Student: The target is a HicA family toxin from a type II toxin-antitoxin system of Alphaproteobacteria.

Target sequence: MDRRFEQMQRNPNADWRIEDVAAICKAFELQCEKPRSGSSHYKISHPSQHAILTVPFNRPIKPVYIRKLIEFIEAVKSAT

Starting antibody Fv, numbered sequentially along each chain: VH: EVKLVESGEGLVKPGGSLKLSCAASGFTFSDYEMSWVRQTPEKRLDWVAYIGPDDGDKYYADTVKGRFTISRDNARNTLYLQMSSLKSEDTAMYYCTRIDYDYNSFGLAVWGTGTTVTVSS VL: DIVMTQSQKFMSTSVGDRVSVTCKASQNVFSFLAWYQQKSGQSPKVVIYSASTRASGVPDRFTGSGSGTDFTLTISNVQSEDLAEYFCHQEFVEPWTFGGGTKLEIK

Backbone model:
Amino acid sequence: MDRRFEQMQRNPNADWRIEDVAAICKAFELQCEKPRSGSSHYKISHPSQHAILTVPFNRPIKPVYIRKLIEFIEAVKSAT
Amino acid sequence: EVKLVESGEGLVKPGGSLKLSCAASGFTFSDYEMSWVRQTPEKRLDWVAYIGPDDGDKYYADTVKGRFTISRDNARNTLYLQMSSLKSEDTAMYYCTRIDYDYNSFGLAVWGTGTTVTVSS
Amino acid sequence: DIVMTQSQKFMSTSVGDRVSVTCKASQNVFSFLAWYQQKSGQSPKVVIYSASTRASGVPDRFTGSGSGTDFTLTISNVQSEDLAEYFCHQEFVEPWTFGGGTKLEIK
């Protein structure tokens, strides 16, 4: 289990950055699309999930988006 | 007192344009993400667009993408919605909303009184 | 898009009763669901955040429950001022989408 993800699950309210999200995407083999011009949100997807999650590029990342990422990854883990 | 007041109501023919404004007061406008939500004559609520605390982070519902532009002027405490290529299905009451969050919550916490857009030939 | 379905368009109840408004999501939205109240001639007002957290000033008789795809707003000891339309709204992924609404009538 990725240590960064474990820390994120224990403390989603910490000061998480888009670099942390990018590392998590790599660790769980999520598809992460960088923002298009005029957008600051990464799009995060996985073939096992219908939903496409968005996470703001701007810091600090609000805890609600970290909780969304955690739930998304748990759903990916359950489907694979 | 936290307050949002929309303006720019109008009757427009299909293909026309209209710009809505929302004046904000009673809070630090530049700290908050903002949204437009519309209510159709059938009372259906549709989220329209969202903008981050500055003018760079924008999202649109698919039904308005390419036709509507959300923007803000933090110096004037004003949110805007520029509407172009208007269609009859854009007829609605348009609400300006402030998005609030804390550690556990997200919601459209403050709503304006609304302004009416009618698209009719 | 995630479709939010409120199967009852109209509900009638009496003061003092308990009523439940339901909402179903076409996909998992986890706990990222809010409930909005709209009284005639007024703008909507958030009453429940995050499936179960009451907004400031909302009476204890309003309770939100559920997660995933099935959500319920329960109003116990219904009061005449609860006459309104109630909308669920998923806030998990864009586009954020509302349910069709449930109009509550008080006898």

Tutor: All structures and binding outcomes here are computed, not measured.

Student: What do VH Y59→L, Y101→F and F106→M do? Y59 rests on the target's H41, Y101 on its K62 and V64, and F106 on its V64.

Tutor: This variant outperforms the start in silico and becomes the current lead. F101 keeps the same partners, suggesting the hydroxyl is dispensable. L59 and M106 touch the target only lightly, so contacts don't explain the gain.

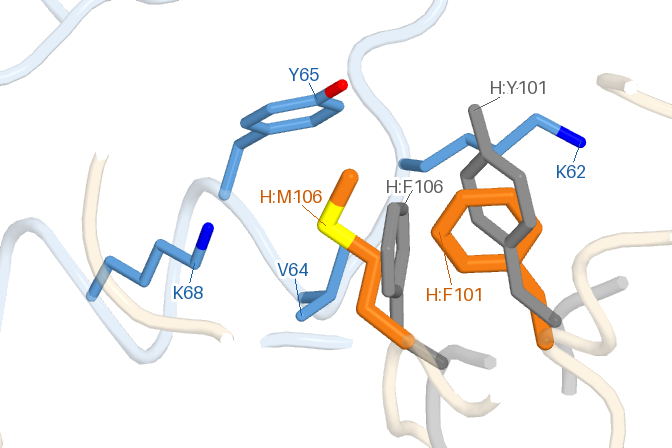
VH Y101→F and F106→M near target K62, V64, Y65 and K68, with old side chains gray, new ones orange and target residues blue. Only one of the repeated predictions is pictured each time, with dashes for its possible hydrogen bonds; the description keeps to bonds found in a majority of the models.

Student: And VL F92→I with V93→I? Both touch target L53, and F92 also meets K68, hydrogen-bonding to it through its backbone.

Tutor: Predicted binding is weaker. I93 shifts to target I52, while I92 keeps its packing but loses the hydrogen bond, a possible cause.

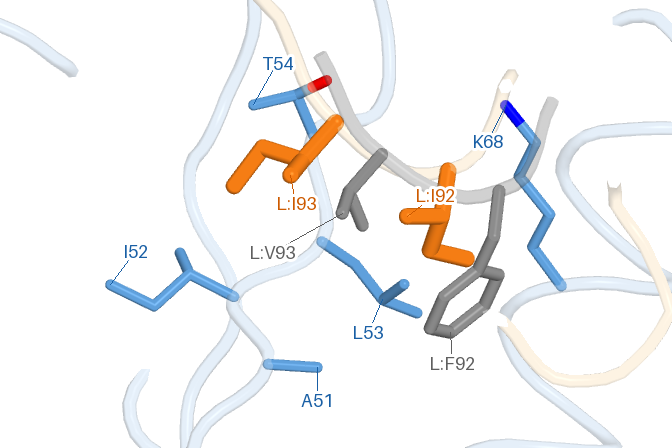
VL F92→I and V93→I beside target I52, L53 and K68.

Student: What about VH G56→Y, D57→M and F101→V? G56 grazes target S40, D57 hydrogen-bonds to S40 and H41, and F101 contacts K62 and V64.

Tutor: The predicted effect is strongly positive, making this the current lead. Y56 covers S40, M57 lies across target H41, T54 and P56, and V101 keeps its partners. VL E94 gains a salt bridge to target K43. Burying more surface probably helps, though no substitution is isolated.

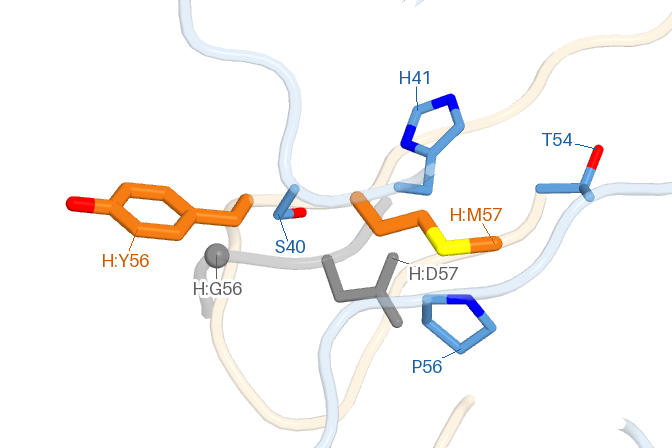
VH G56→Y and D57→M with target S40, H41, T54 and P56.

Student: VH E33→Q, Y56→F and V101→N? E33 pairs with target K62 and hydrogen-bonds to Y65, Y56 sits on S40, and V101 touches K62 and V64.

Tutor: These are predicted to be very harmful. F56 still meets S40, but neutral Q33 cannot form the salt bridge and polar N101 leaves hydrophobic V64. Either loss could matter.

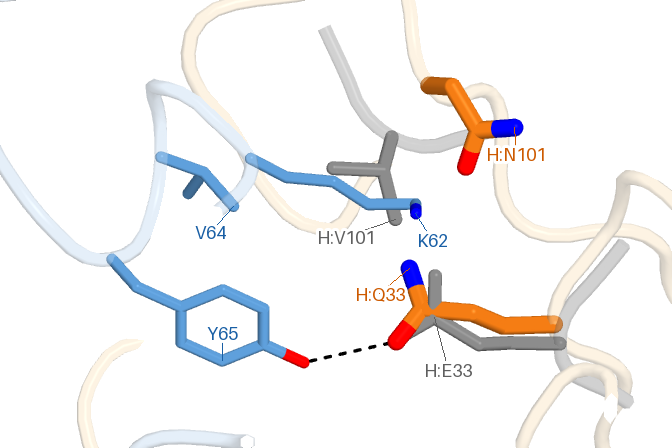
VH E33→Q and V101→N near target K62, V64 and Y65.

Student: VH S105 brushes target V64, and VL S31 hydrogen-bonds to target R67. What if VH S105→V joins VL S31→Q?

Tutor: The variant underperforms badly in silico. Both new residues make only glancing contact, and VH N104 also lets go of R67. Disturbing the bonds around that arginine is a plausible cause.

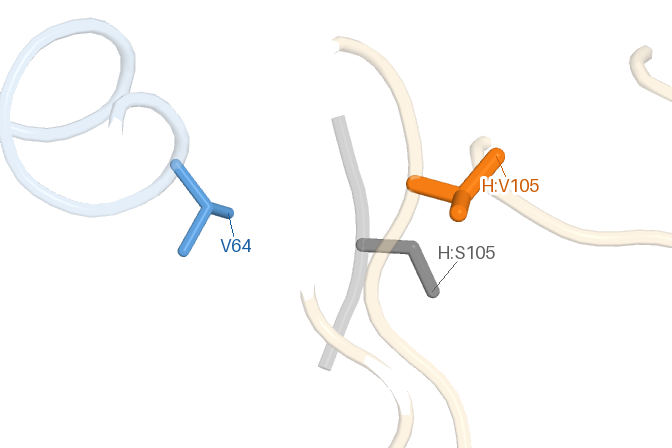
VH S105→V beside target V64.

Student: VH Y56→H, N104→D and S105→W? Y56 covers target S40, N104 packs against and hydrogen-bonds to R67, and S105 skims V64.

Tutor: Predicted binding is much weaker. H56 finds no stable partner, W105 only skims V64, and D104 hardly reaches R67. An opposite charge apparently doesn't guarantee a salt bridge.

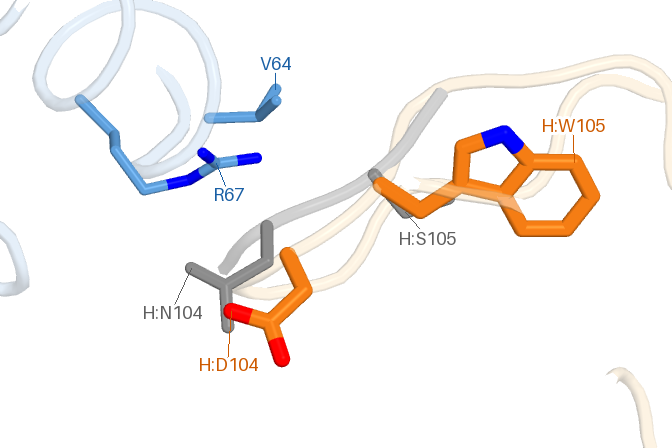
VH N104→D and S105→W near target V64 and R67.

Student: VH Y103→M with VL F32→M? Y103 leans on target N13, and F32 on V64, R67 and K68.

Tutor: The predicted effect is strongly negative. The complex cannot be placed reliably, so there are no contacts to explain it.

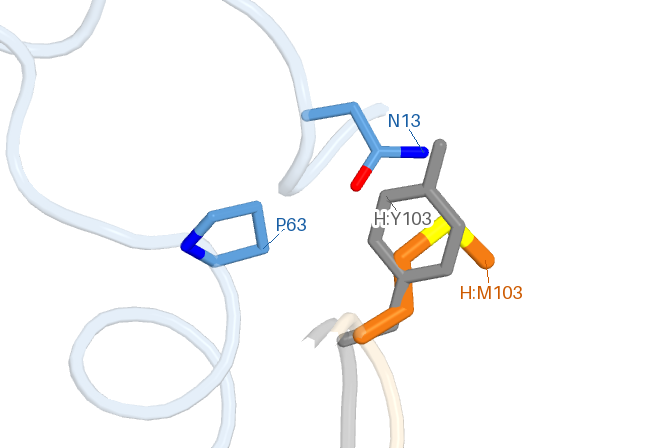
VH Y103→M with target N13 and P63.

Student: VH E33→D and VL V93→N? E33 engages target K62 and Y65, and V93 touches A51.

Tutor: The pair is predicted to be highly deleterious. N93 hydrogen-bonds to the backbone of target I52 and T54. The shorter D33 keeps the salt bridge but misses Y65, and VH Y56 and M57 lose packing, which may outweigh those new bonds.

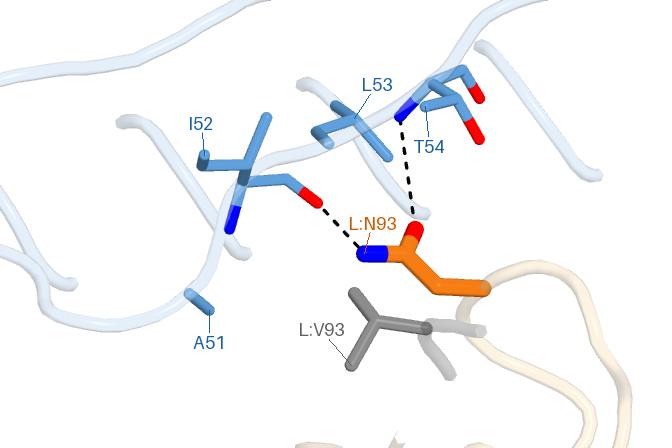
VL V93→N beside target A51, I52, L53 and T54.

Student: VH D31→I, L59→S and D102→N? The old residues just brush target K62, K43 and V64, respectively.

Tutor: In silico, this underperforms by far. I31 and N102 remain marginal and S59 loses touch. VH Y56, M57 and N104 also lose contacts, so peripheral residues may help position the loops.

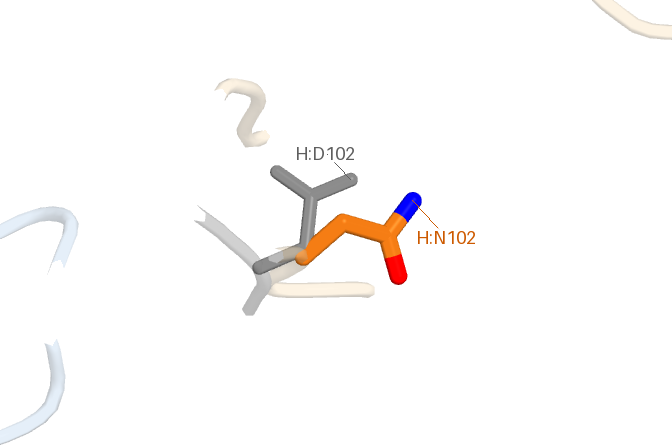
VH D102→N, with no target residue close enough to draw.

Student: VH Y103→D with VL E94→S? Y103 meets target N13, while E94 pairs with K43 and hydrogen-bonds to T54.

Tutor: Predicted binding drops sharply. D103 settles against target P63 and makes a backbone-to-backbone hydrogen bond with V64, but S94 gives up both of its predecessor's bonds, a likely cost.

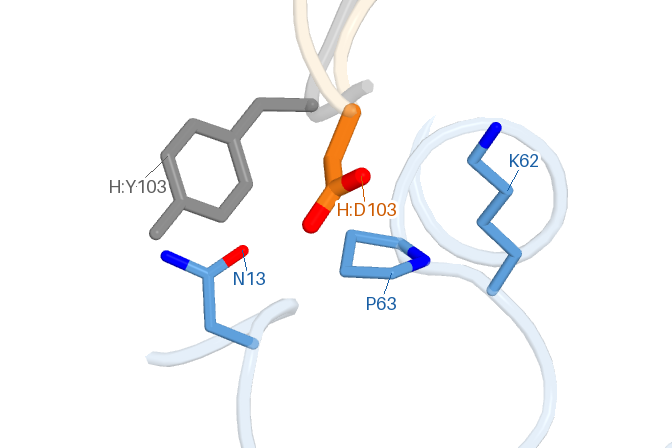
VH Y103→D near target N13, K62 and P63.

Student: VH Y50→F and Y103→S? Y50 grazes target Y65, and Y103 rests on N13.

Tutor: They are predicted to be beneficial and give the new current lead. F50 still grazes Y65. S103 contacts P63 and V64 as aspartate did, this time with VL E94 retained. A small residue may let the backbones approach, though F50 could contribute too.

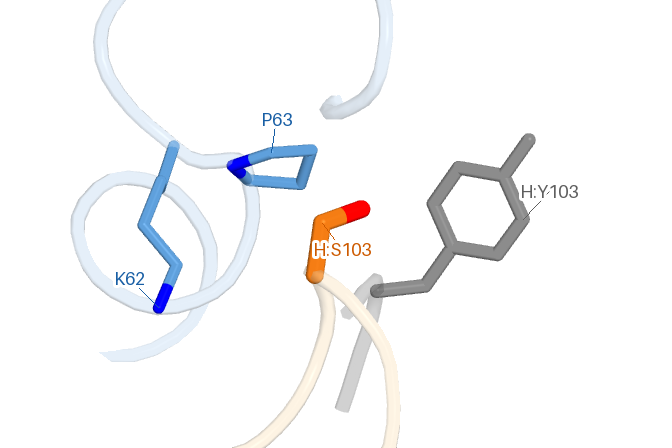
VH Y103→S near target K62 and P63, with the old binder laid onto the new pose.

Student: VH S103→Y with VL F32→W? S103 holds target P63 and V64, and F32 lies against V64, R67 and K68.

Tutor: Predicted binding is far weaker. W32 gains a hydrogen bond to target E71 but leaves R67. Y103 bonds through its backbone to R67 instead of V64, and VH E33 loses target Y65. The added bulk may displace the loops.

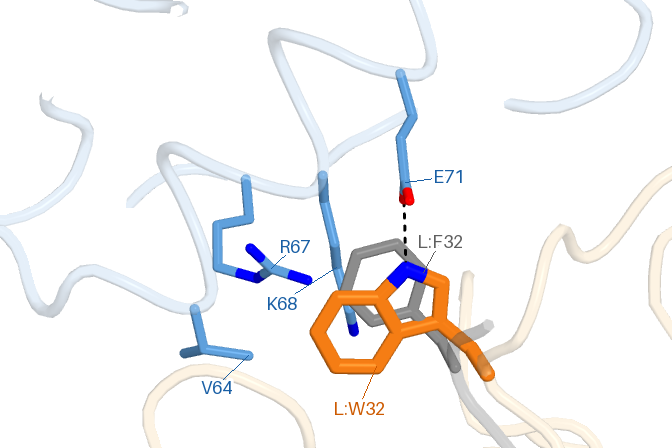
VL F32→W with target V64, R67, K68 and E71.

Student: VH F50→R and VL F92→S? F50 is at the edge of target Y65, and F92 contacts A51, L53 and K68.

Tutor: The predicted effect is severely negative, and no trustworthy pose emerges. Removing a ring and adding positive charge near a lysine-rich surface could both hurt, but that is conjecture.

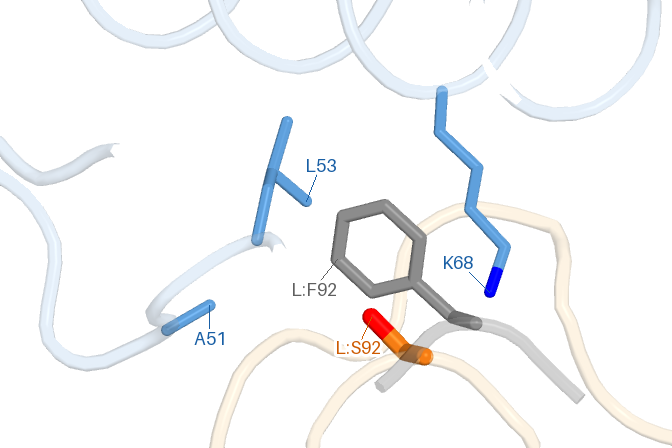
VL F92→S near target A51, L53 and K68.

Student: VH M106→Q and VL F30→S? M106 sits against target V64 and Y65, and F30 against E71.

Tutor: This variant greatly underperforms in silico, although Q106 adds hydrogen bonds to Y65 and K68, and S30 to E71. VL F92 slips off target A51 and L53. The new bonds probably don't repay the cost of stripping water from polar groups and losing hydrophobic packing.

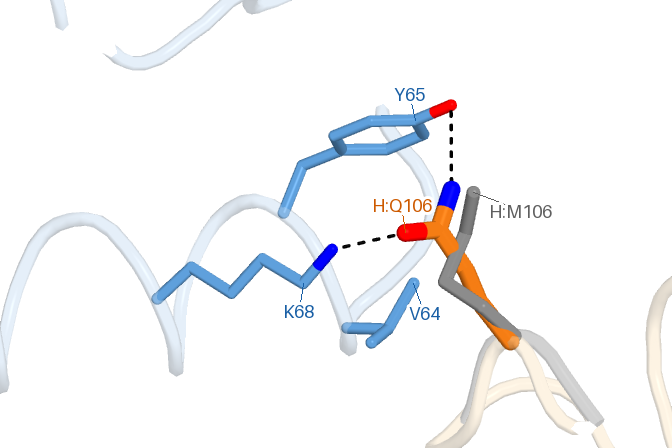
VH M106→Q beside target V64, Y65 and K68.

Student: VH Y56→N and S105→W, plus VL V93→L? Y56 packs and hydrogen-bonds at target S40 and N58, S105 brushes K62 and V64, and V93 touches A51.

Tutor: Together they are predicted to be very harmful. The pose shifts: N56 moves to target S39, W105 stays marginal, and L93 spreads over A51, I52, L53 and F72. VH E33 loses its salt bridge, so local packing seems to come at an anchor's expense.

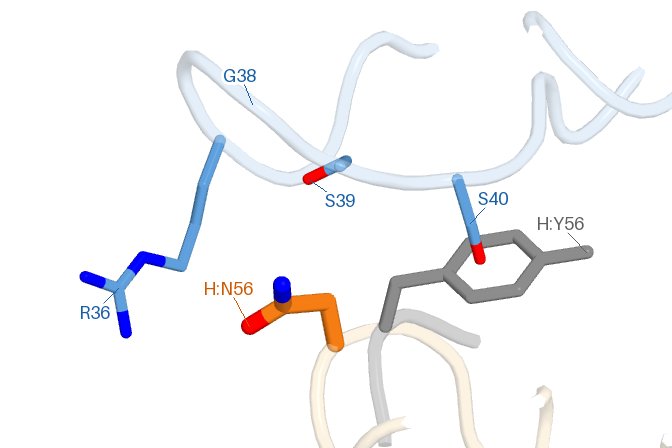
VH Y56→N near target S39 and S40, with the old binder laid onto the new pose.

Student: VH S103→N and S105→H, with VL E91→R? S103 holds target P63 and V64, S105 skims K62 and V64, and E91's backbone bonds to K68.

Tutor: Predicted binding weakens greatly. N103 moves to target N13 and R67, and H105 has no lasting contact. R91 keeps the backbone bond but may be repelled by K68. Losing the V64 bond could also contribute.

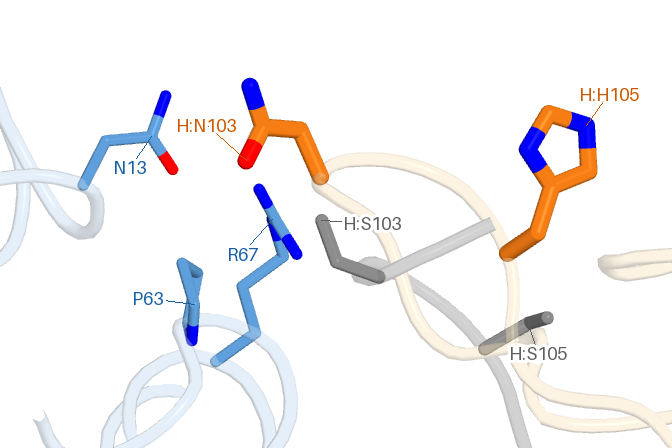
VH S103→N and S105→H near target N13, P63 and R67, with the old binder laid onto the new pose.

Student: VH N104→E with VL F92→L and E94→D? N104 bonds to target N13 and R67, F92 contacts A51, L53 and K68, and E94 pairs with K43.

Tutor: The set is predicted to be strongly deleterious. D94 preserves the salt bridge and bonds to target T54, but E104 has only a backbone bond to R67 and L92 loses A51. Shape seems to matter beyond charge.

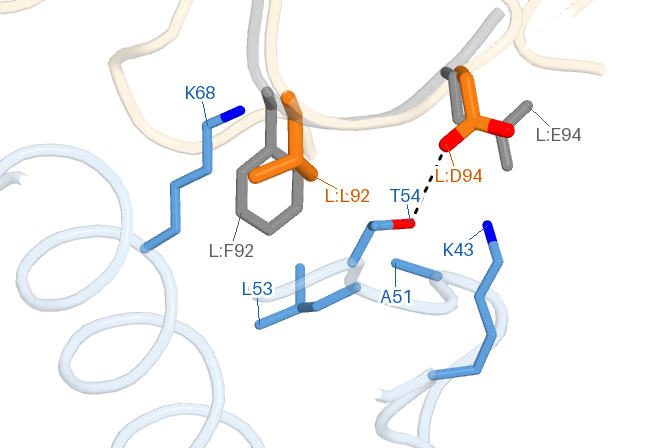
VL F92→L and E94→D with target K43, A51, L53, T54 and K68.

Student: VH F50→I and D100→I, with VL E94→Y? F50 grazes target Y65, D100 grazes K62, and E94 pairs with K43.

Tutor: The predicted effect is negative. I50 loses contact, I100 touches only lightly, and Y94 rests on target T54. Giving up the K43 salt bridge may explain it.

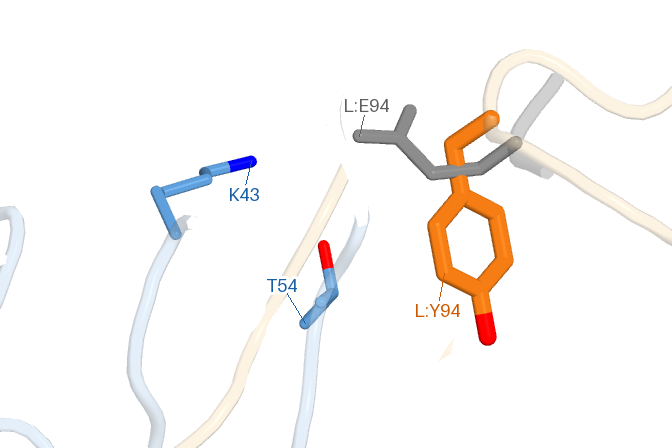
VL E94→Y beside target K43 and T54.

Student: Which design comes out best, and what does this target want?

Tutor: The current lead far outperforms the start in silico, with a confidently predicted interface. It carries VH Y50→F, G56→Y, D57→M, Y59→L, Y101→V, Y103→S and F106→M, with VL unchanged.

Its sequence: VH: EVKLVESGEGLVKPGGSLKLSCAASGFTFSDYEMSWVRQTPEKRLDWVAFIGPDDYMKLYADTVKGRFTISRDNARNTLYLQMSSLKSEDTAMYYCTRIDVDSNSMGLAVWGTGTTVTVSS VL: DIVMTQSQKFMSTSVGDRVSVTCKASQNVFSFLAWYQQKSGQSPKVVIYSASTRASGVPDRFTGSGSGTDFTLTISNVQSEDLAEYFCHQEFVEPWTFGGGTKLEIK

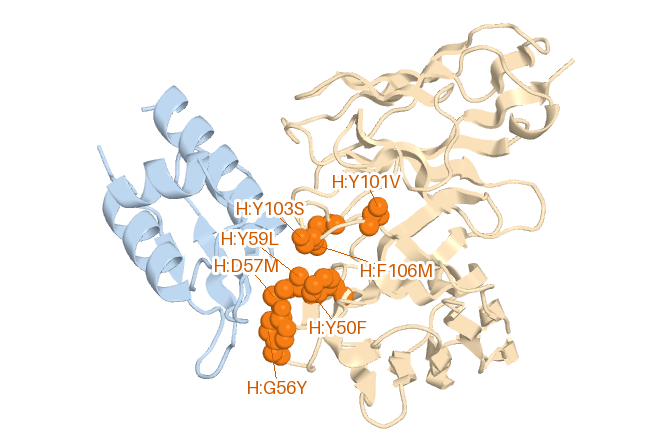
The whole final complex, with the target pale blue, the binder pale orange and side chains that differ from the start as orange spheres.

Tutor: Substitutions came in groups, so individual preferences are inferences. The predictions favor acids at VH 33 and VL 94, ideally glutamates, facing target K62 and K43. They favor tyrosine at VH 56 for target S40 and N58, and hydrophobic VH M57 and L59 over the patch of target H41, T54 and P56.

Along the target's P63–E71 stretch, they favor a small serine at VH 103, asparagine at VH 104 for R67, and methionine at VH 106 for V64 and Y65. Phenylalanines at VL 30, 32 and 92 cover target E71, V64, K68 and L53, while the backbones of VL 91 and 92 bond to K68.

They argue against removing either salt bridge, enlarging VH 105, introducing arginine near this basic surface, or trading hydrophobic packing for extra hydrogen bonds.